Shaping a minibinder against a ComF family protein

The starting design is a 66-residue minibinder that includes a helix near its N-terminus and several beta strands. It has no reliably predicted way of sitting on its target, a ComF family protein from an unclassified Janthinobacterium. Every structure and every effect on binding described here is computed, and none is measured.

Target sequence: MATLCGRCLRHRPAYDATITAFDYAAPVDQLLLQLKFGARLALAPLFAQLLHAAIEQQSRWDAPQLLCPVPLGPARLAQRGYNQALEIARPLARLLDVHLQPRLALRVRETRAQSSVTPQERQANLAHAFAIAPQHVALLQGCHVGIVDDVMSSGHTVNALAAACKRAGAAKVSILVVARTPPRQR

Starting binder sequence: MIKLNKEQLDAFVEVLEKNSIKYYIEKLDDGIATISTPYNSKGRSIRLKLDPDSDGSISVEVIKLK

Co-folded model of the target and the binder:
Amino acid sequence: MATLCGRCLRHRPAYDATITAFDYAAPVDQLLLQLKFGARLALAPLFAQLLHAAIEQQSRWDAPQLLCPVPLGPARLAQRGYNQALEIARPLARLLDVHLQPRLALRVRETRAQSSVTPQERQANLAHAFAIAPQHVALLQGCHVGIVDDVMSSGHTVNALAAACKRAGAAKVSILVVARTPPRQR
Amino acid sequence: MIKLNKEQLDAFVEVLEKNSIKYYIEKLDDGIATISTPYNSKGRSIRLKLDPDSDGSISVEVIKLK
């Protein structure tokens, strides 16, 4: 077997570990679409259970001291009415017996991000898409933080949040996602 | 282990049926059952052990992630 794990092949992002329960494919993709767009909030505890089972199957799991969801921007939250990552994180925190801080991070507007014309400019502007809520910065010092999301694709969003956590003093950041899109590449 | 009420389990089954996703139920002794989806092209499936509790809730355990 010549294949290394995907985590081992990525360049060094700000996050230190990733746990993914499934690839983003049937049936998980349809179930996640129903949570995200169909308002099937009853599915969130099931996703938490599936993610918890994936965590328990890790041979080397270092539990975070703190969980937070990837925050939804205010416009999207107003439109959707809930943050699906938070709805998964809530039962997951209970299963792991880990403190959940639902508002650890805020998705700040990219007002400092002009309309970027290149992918490099867009990625640089994404790097400042998140801020740690000032009242929680002390909580984060030296902390192992687990970032929860429903789907991860390129990892740019969770990397930006991980970097914000690290700049604020987090010692370690783990990514916990239900599904990941396979690397789309040419 | 997390407990799901009947509404939550019904929501899961309803999504599978609405999207024409096959699933299988195998009943075991003592009221325990398994529900599973077919393997996809990457050899993965959702497989859950359903263990009813006395309070009407269902304990759910993922039985395969490999």
């Amino acid at each position: 077997m010549a294949t290394l794990c995907g985590r081992c092949l990525r360049h060094r992002p700000a996050y230190d570990a990733t746990i993914t329960a499934f690839d983003y494919a049937a049936p998980v993709d349809q179930l996640l679409l129903q949570l995200k767009f169909g308002a099937r909030l009853a599915l969130a505890p099931l996703f938490a259970q599936l993610l918890h089972a994936a965590i328990e199957q890790q041979s080397r799991w270092d539990a975070p001291q703190l969980l937070c969801p990837v925050p939804l921007g205010p416009a999207r939250l107003a439109q959707r009415g809930y943050n699906q990552a938070l709805e998964i994180a809530r039962p997951l925190a209970r299963l792991l017996d880990v403190h959940l801080q639902p508002r650890l991070a805020l998705r700040v507007r990219e007002t400092r991000a002009q309309s970027s014309v290149t992918p490099q400019e867009r990625q640089a502007n994404l790097a400042h898409a998140f801020a740690i809520a000032p009242q929680h910065v002390a909580l984060l010092q030296g902390c192992h933080v687990g970032i929860v999301d429903d789907v991860m694709s390129s990892g740019h969003t969770v990397n930006a949040l991980a970097a914000a956590c690290k700049r604020a003093g987090a010692a370690k950041v783990s990514i916990l996602v239900v599904a990941r899109t396979p690397p789309r590449q040419r | 282990m997390i407990k799901l009420n009947k509404e939550q389990l019904d929501a899961f089954v309803e999504v599978l049926e609405k999207n024409s996703i096959k699933y299988y139920i195998e009943k075991l002794d003592d009221g325990i059952a398994t529900i599973s989806t077919p393997y996809n092209s990457k050899g993965r499936s959702i497989r859950l052990k359903l263990d009813p509790d006395s309070d009407g809730s269902i304990s759910v355990e993922v039985i395969k992630l490999k």

Each round mutates the working design, meaning the best one so far, and is compared with it. Until the binder has a dependable pose, we cannot say what its original residues touch.

Round 1 puts valine in place of Leu65, in the binder's C-terminal tail. The mutation is predicted to be harmless, but brings no gain. The pose stays uncertain with the shorter side chain, and leucine is kept.

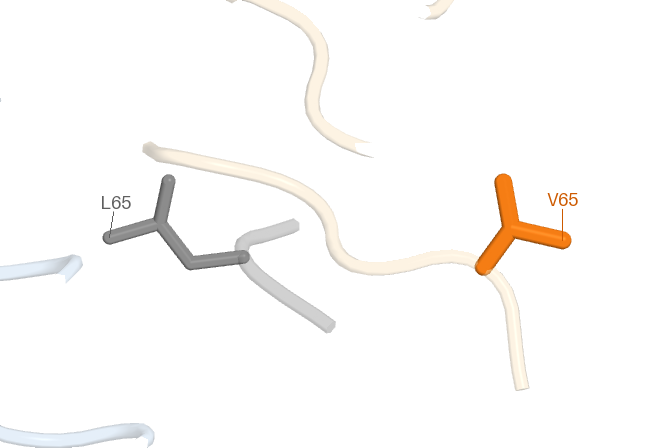
Valine in place of Leu65, with no target residue near enough to draw; close-ups show the old side chain in gray, the new one in orange and target residues in blue. Throughout, dashed lines are the polar contacts of just the one model drawn; the discussion ignores those that don't recur across predictions.

Round 2 tries isoleucine in place of Leu4, in the loop before the binder's helix. Predicted binding is about the same. Ile4 does rest against the target's Leu46 and Gln49, but a plausible contact need not mean a better design, and the mutation is not adopted.

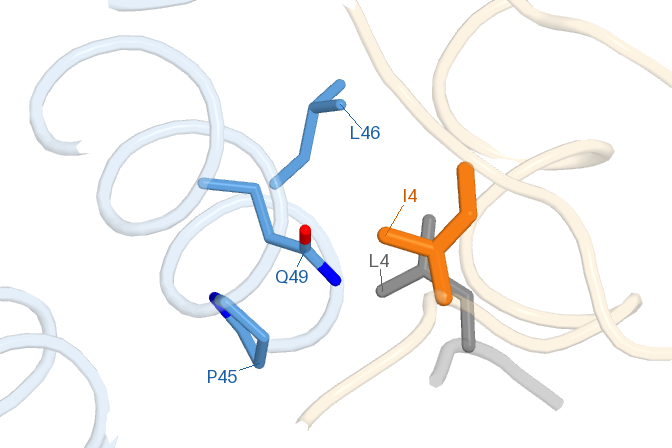
Isoleucine in place of Leu4, with target Pro45, Leu46 and Gln49.

Round 3 combines threonine in place of Asn19, in the binder's helix, with tryptophan in place of Val62, in its fourth strand. This variant is expected to be a weaker binder. Threonine is a poor helix former and tryptophan is bulky, so either could be responsible, and no trustworthy pose emerges to decide the matter. Both are dropped.

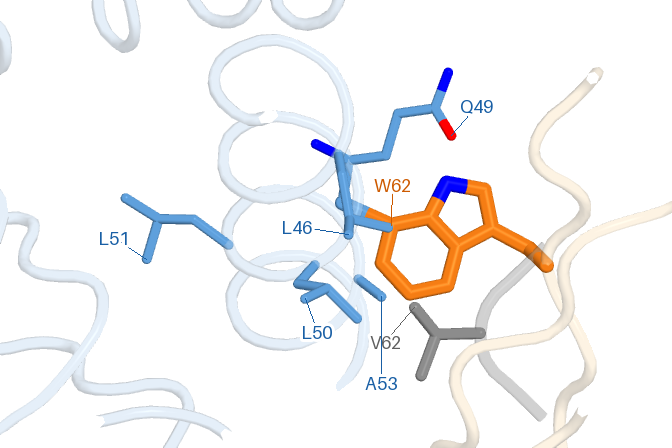
Tryptophan in place of Val62, near target Leu46, Gln49, Leu50 and Ala53.

Round 4 places proline in place of Thr37, in the binder's second strand. The mutation is expected to hurt, and is discarded. The pose remains unresolved. Proline lacks the backbone NH that strands use for pairing, so it may disturb the binder's own sheet.

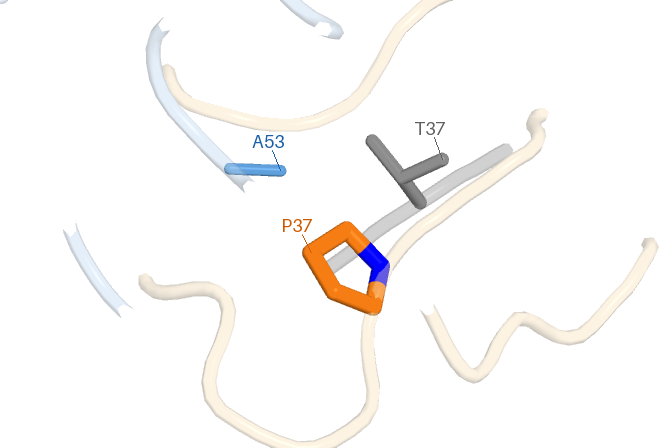
Proline in place of Thr37, overlaid on the variant's pose, with target Ala53.

Round 5 has methionine in place of the binder's helical Phe12 and lysine in place of Leu48, in its third strand. Together they are predicted to be harmful, and neither is kept. There are still no dependable contacts to read, though giving up an aromatic ring and a leucine could loosen the packing of such a small protein.

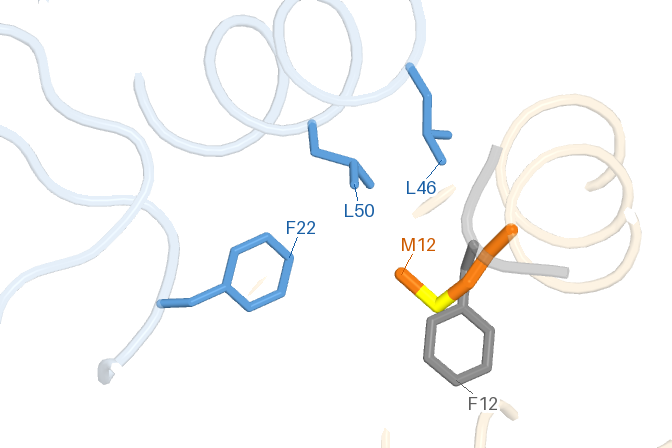
Methionine in place of Phe12, overlaid on the variant's pose, with target Phe22, Leu46 and Leu50.

Round 6 returns to the binder's fourth strand with alanine in place of Val62. The mutation is expected neither to help nor to hurt. With the binder still unplaced, this says little about what the position could do at an interface, and valine stays.

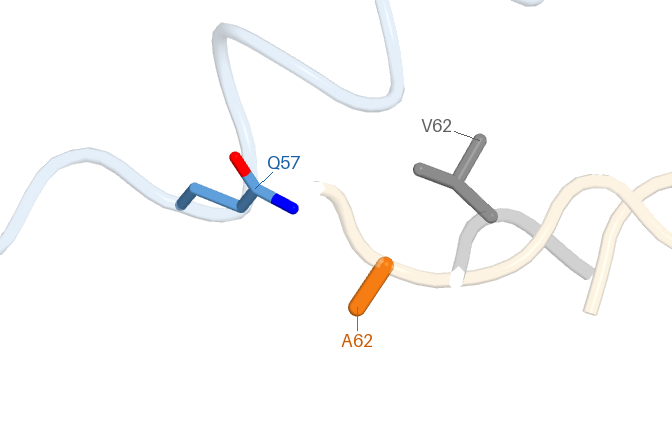
Alanine in place of Val62, overlaid on the variant's pose, with target Gln57.

Round 7 uses arginine in place of both Lys18, in the binder's helix, and Leu48. A weaker binder is expected, again without a settled pose, and the pair is rejected. Both variants with a positive charge at position 48 fare worse, which suggests a preference for a nonpolar residue there, but each carries a second mutation.

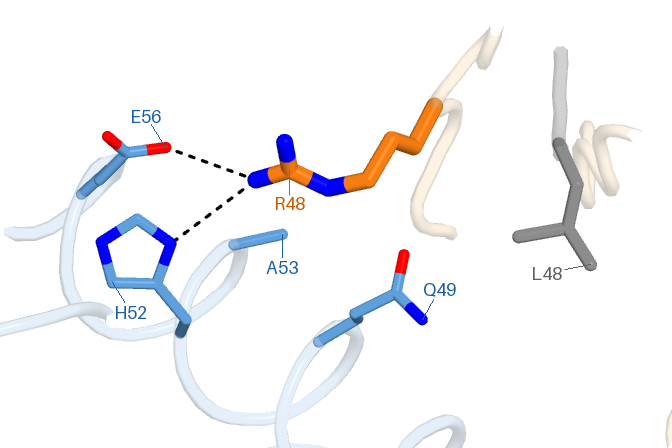
Arginine in place of Leu48, overlaid on the variant's pose, with target Gln49, His52, Ala53 and Glu56.

Round 8 tests methionine in place of the binder's Leu4. It is predicted to be harmless and leaves the pose in doubt. Neither this flexible side chain nor the branched isoleucine offers an advantage, so leucine remains.

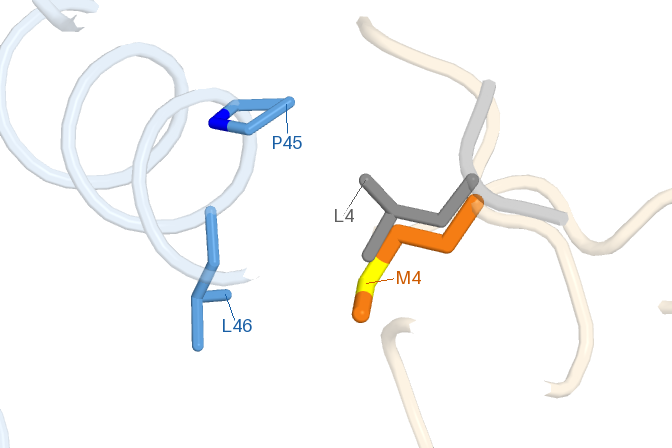
Methionine in place of Leu4, with target Pro45 and Leu46.

Round 9 puts leucine in place of Met1, at the very tip of the binder. Expected binding hardly changes. Leu1 makes no lasting contact with the target, which probably explains the indifference, and the starting sequence is still the working design.

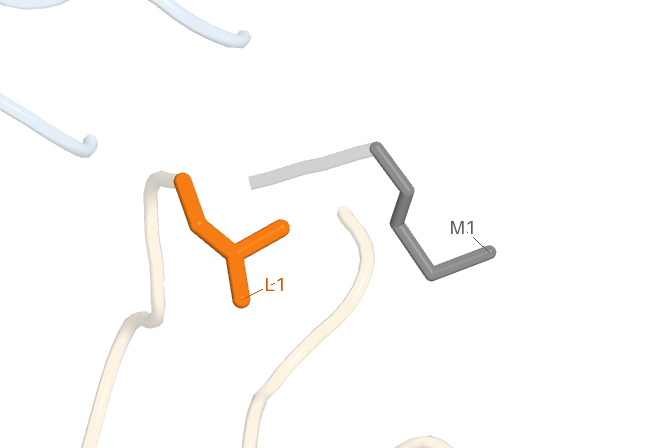
Leucine in place of Met1, overlaid on the variant's pose, with no target residue within drawing range.

Round 10 introduces isoleucine in place of Ala11, in the binder's helix. The result is expected to be a stronger binder, and becomes the working design. Ile11 lies against the target's Arg40 and Leu43, and the complex now has a pose we can interpret. Isoleucine probably reaches nonpolar surface that alanine's methyl group cannot, including the hydrocarbon stem of the arginine.

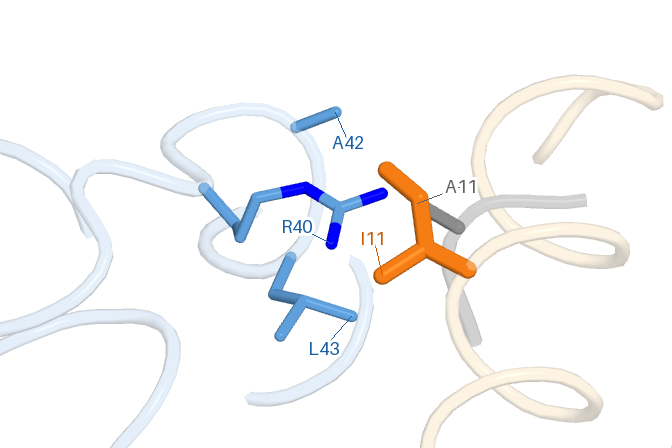
Isoleucine in place of Ala11, with target Arg40, Ala42 and Leu43.

Round 11 tries leucine in place of Ile46, a residue of the binder's third strand that touches the target's Phe22 and Leu50. The mutation is predicted to be harmful and is not kept. The leucine touches the same residues, but farther off, the binder's Ile2 loses a backbone hydrogen bond to target Gln49 and its contacts with Pro91 and Leu95, while picking up Leu50. The cost may lie in that shift of the N-terminus.

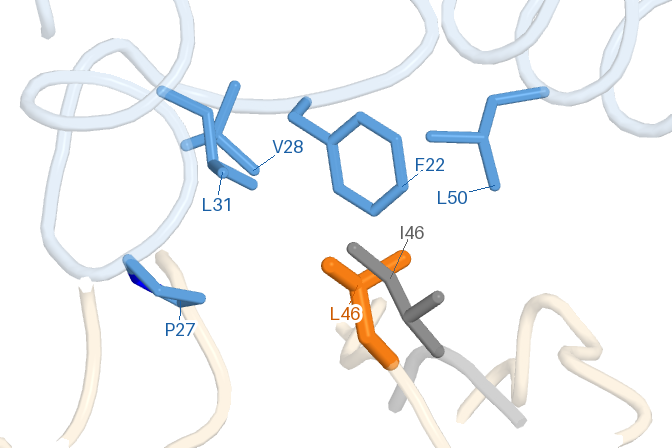
Leucine in place of Ile46, with target Phe22, Pro27, Val28, Leu31 and Leu50.

Round 12 has glutamine in place of Arg44, also in the binder's third strand. The arginine leans on the target's Phe22 and forms a hydrogen bond to the backbone of Ala21. This mutation is expected to help, and joins the working design. Gln44 keeps both interactions, while the binder's Val62 loses contact with target Leu50 and Ala53 and a backbone hydrogen bond to Gln57. The contacts do not explain the gain, though they suggest that a neutral side chain can do arginine's job here.

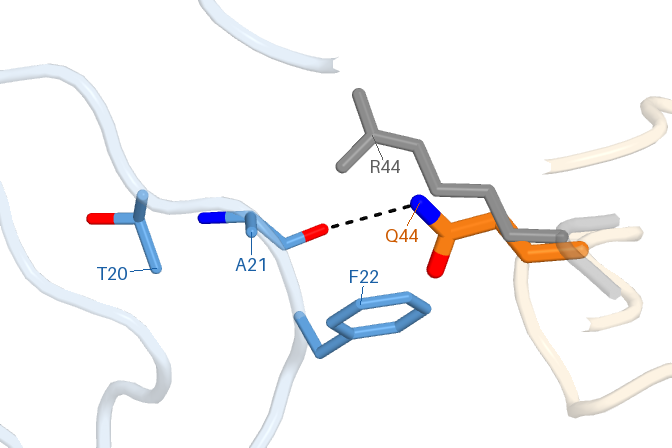
Glutamine in place of Arg44, with target Thr20, Ala21 and Phe22.

Round 13 pairs serine in place of Lys42 with leucine in place of Ile46. The binder's Lys42, in a loop, makes a salt bridge with target Asp23, and its Ile46 touches target Phe22 and Leu50. The pair is predicted to be helpful, and both are carried forward.

Ser42 forms a hydrogen bond to Asp23, and the binder's Leu46 now meets target Pro27 and Leu50. The hydrogen bond from Gln44 moves from the target's Ala21 backbone to that of Asp23. The binder's Leu4 gains target Gln49, its Gln8 trades contact with Ala42 for the target's Leu46, and its Leu16 leaves Pro27. Since the same leucine is expected to hurt in round 11, it is tempting to credit serine. But serine is never tested alone, and position 44 has changed in the meantime. Perhaps the shorter polar residues let the binder settle in a way that accommodates leucine.

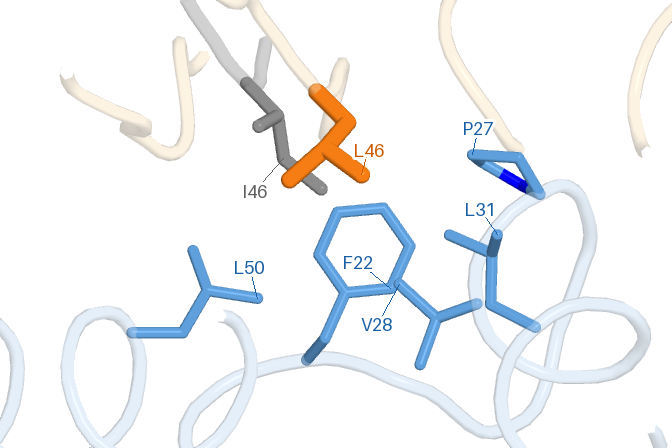
Leucine in place of Ile46 in the variant with Ser42, with target Phe22, Pro27, Val28, Leu31 and Leu50.

Round 14 puts lysine in place of Tyr39, a binder loop residue with no persistent target contact. The variant is expected to be a much weaker binder and is discarded. Lys39 does not engage the target either, yet the binder's Leu4 comes away from target Pro45 and Gln49, and its Gln8 slips from target Leu46 back to Ala42. New contacts, binder Ile2 with Gln49 and binder Asn40 with Ala25, apparently do not compensate. The tyrosine may support the binder's own shape, so that replacing it is felt at a distance.

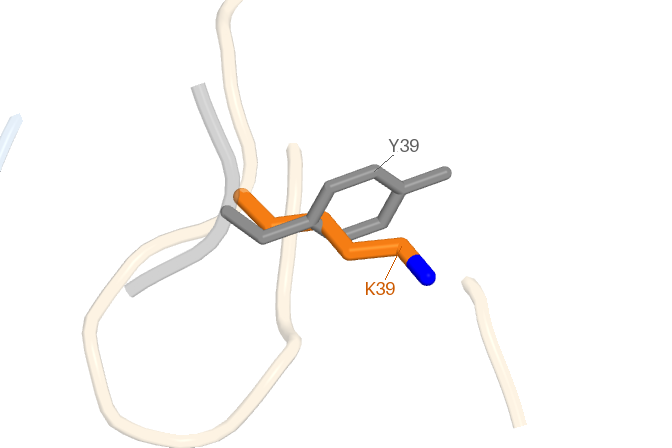
Lysine in place of Tyr39, with no target residue close enough to appear.

Round 15 tests histidine in place of Ile21, which sits in the loop after the binder's helix and rests on the target's Pro27. The mutation is expected to hurt, so isoleucine stays. His21 touches target Ala26 as well as Pro27, but a polar ring is probably a poorer match for these nonpolar residues. The N-terminus also moves: the binder's Ile2 exchanges target Leu95 for Gln49 and Leu50, and its Leu4 again loses Pro45 and Gln49.

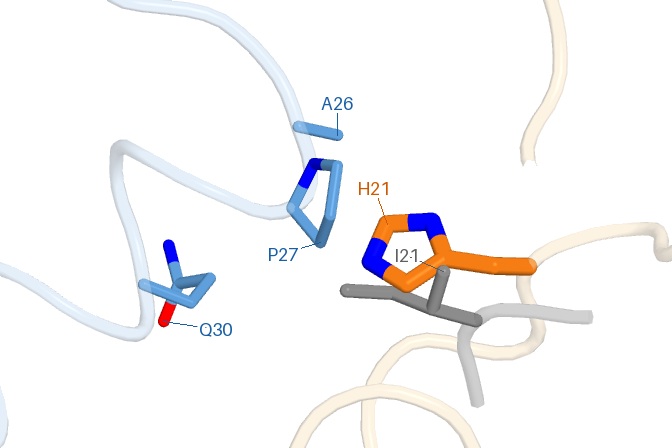
Histidine in place of Ile21, with target Ala26, Pro27 and Gln30.

Round 16 combines methionine in place of Ile2 with alanine in place of the binder's Leu46. Ile2 touches target Leu95, and the leucine spans target Pro27 and Leu50. The pair is predicted to be very harmful and is rejected. The binder no longer has a dependable pose at all. Alanine could leave a gap in the nonpolar contact, but the methionine may share the blame.

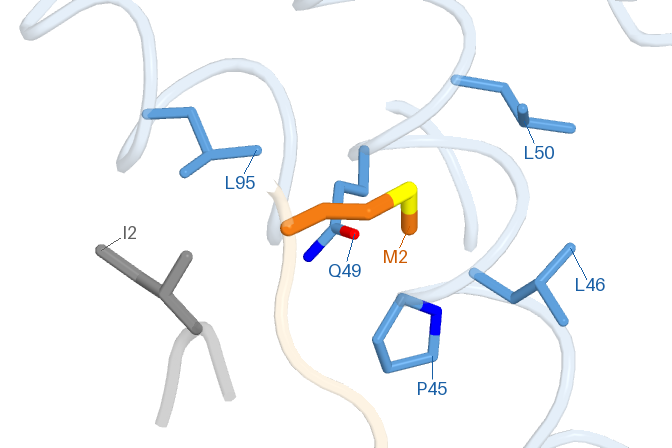
Methionine in place of Ile2, overlaid on the working design's pose, with target Pro45, Leu46, Gln49, Leu50 and Leu95.

Round 17 brings isoleucine in place of Phe12 and glycine in place of Ser45. The binder's Phe12 lies against target Leu31, while Ser45, in the third strand, only grazes target Phe22. A much weaker binder is expected, and neither mutation is kept. Ile12 touches the target's Leu31 and Leu46, and Gly45 still just brushes Phe22. The binder's Ile2 and Leu4 shift as they do in round 15. Losing the aromatic ring may alter how the helix sits, or glycine may loosen the strand; this round cannot separate the two.

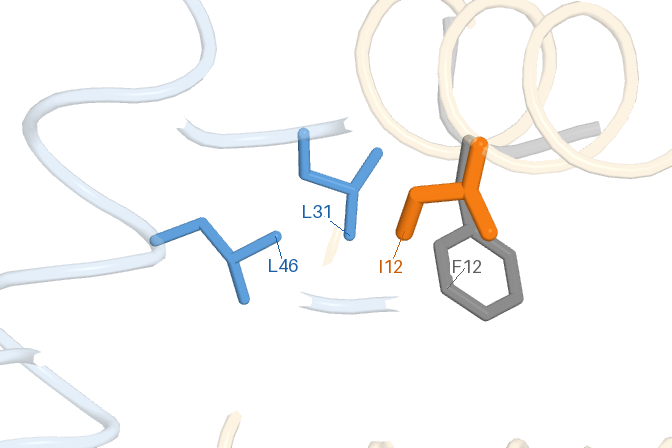
Isoleucine in place of Phe12, with target Leu31 and Leu46.

The best design overall is the one from round 13, carrying Ile11, Ser42, Gln44 and Leu46. It has a confidently predicted interface and is expected to be a much stronger binder than the starting design.

Final binder sequence: MIKLNKEQLDIFVEVLEKNSIKYYIEKLDDGIATISTPYNSSGQSLRLKLDPDSDGSISVEVIKLK

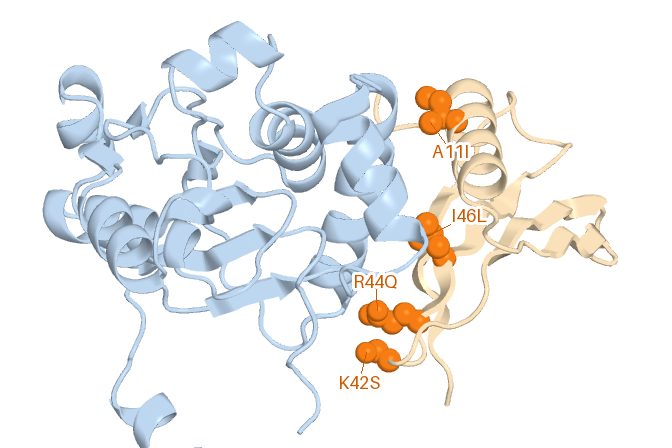
The whole final complex, with the target in pale blue, the binder in pale orange and the side chains that differ from the start as orange spheres.

For this target, the predictions favor covering a largely nonpolar, mostly helical surface with hydrophobic side chains. From the binder's helix, Ile11 meets target Arg40 and Leu43, Phe12 meets Leu31, and Val15 meets Gln30, Leu31 and Gln34. The larger side chain at position 11 is the clearest single lesson. From the sheet, the binder's Leu46, Val60 and Val62 gather around target Leu50, with Val62 also on Phe22 and Val60 bonded through its backbone to Gln49. Whether position 46 does better with leucine or isoleucine seems to depend on its neighbors. The binder's Ile21 covers target Pro27, its Ile2 reaches Leu95, and its Leu4 lies over the target's Pro45, Leu46 and Gln49.

At the rim, the predictions favor neutral hydrogen-bonding residues at binder positions 42 and 44, facing the side chain and backbone of target Asp23, although only Gln44 is tested alone. The binder's Gln8 bonds to the backbone of target Ala42 and its Glu14 pairs with Arg40, but neither is varied.

The predictions argue against proline at binder position 37, histidine at 21 and lysine at 39, even though that last position lies off the interface. Paired mutations add more tentative warnings against replacing Phe12, shrinking position 46 to alanine or charging position 48. Finally, several variants expected to bind more weakly displace the binder's N-terminus, so judge each mutation by the whole interface as well as by what the new side chain touches.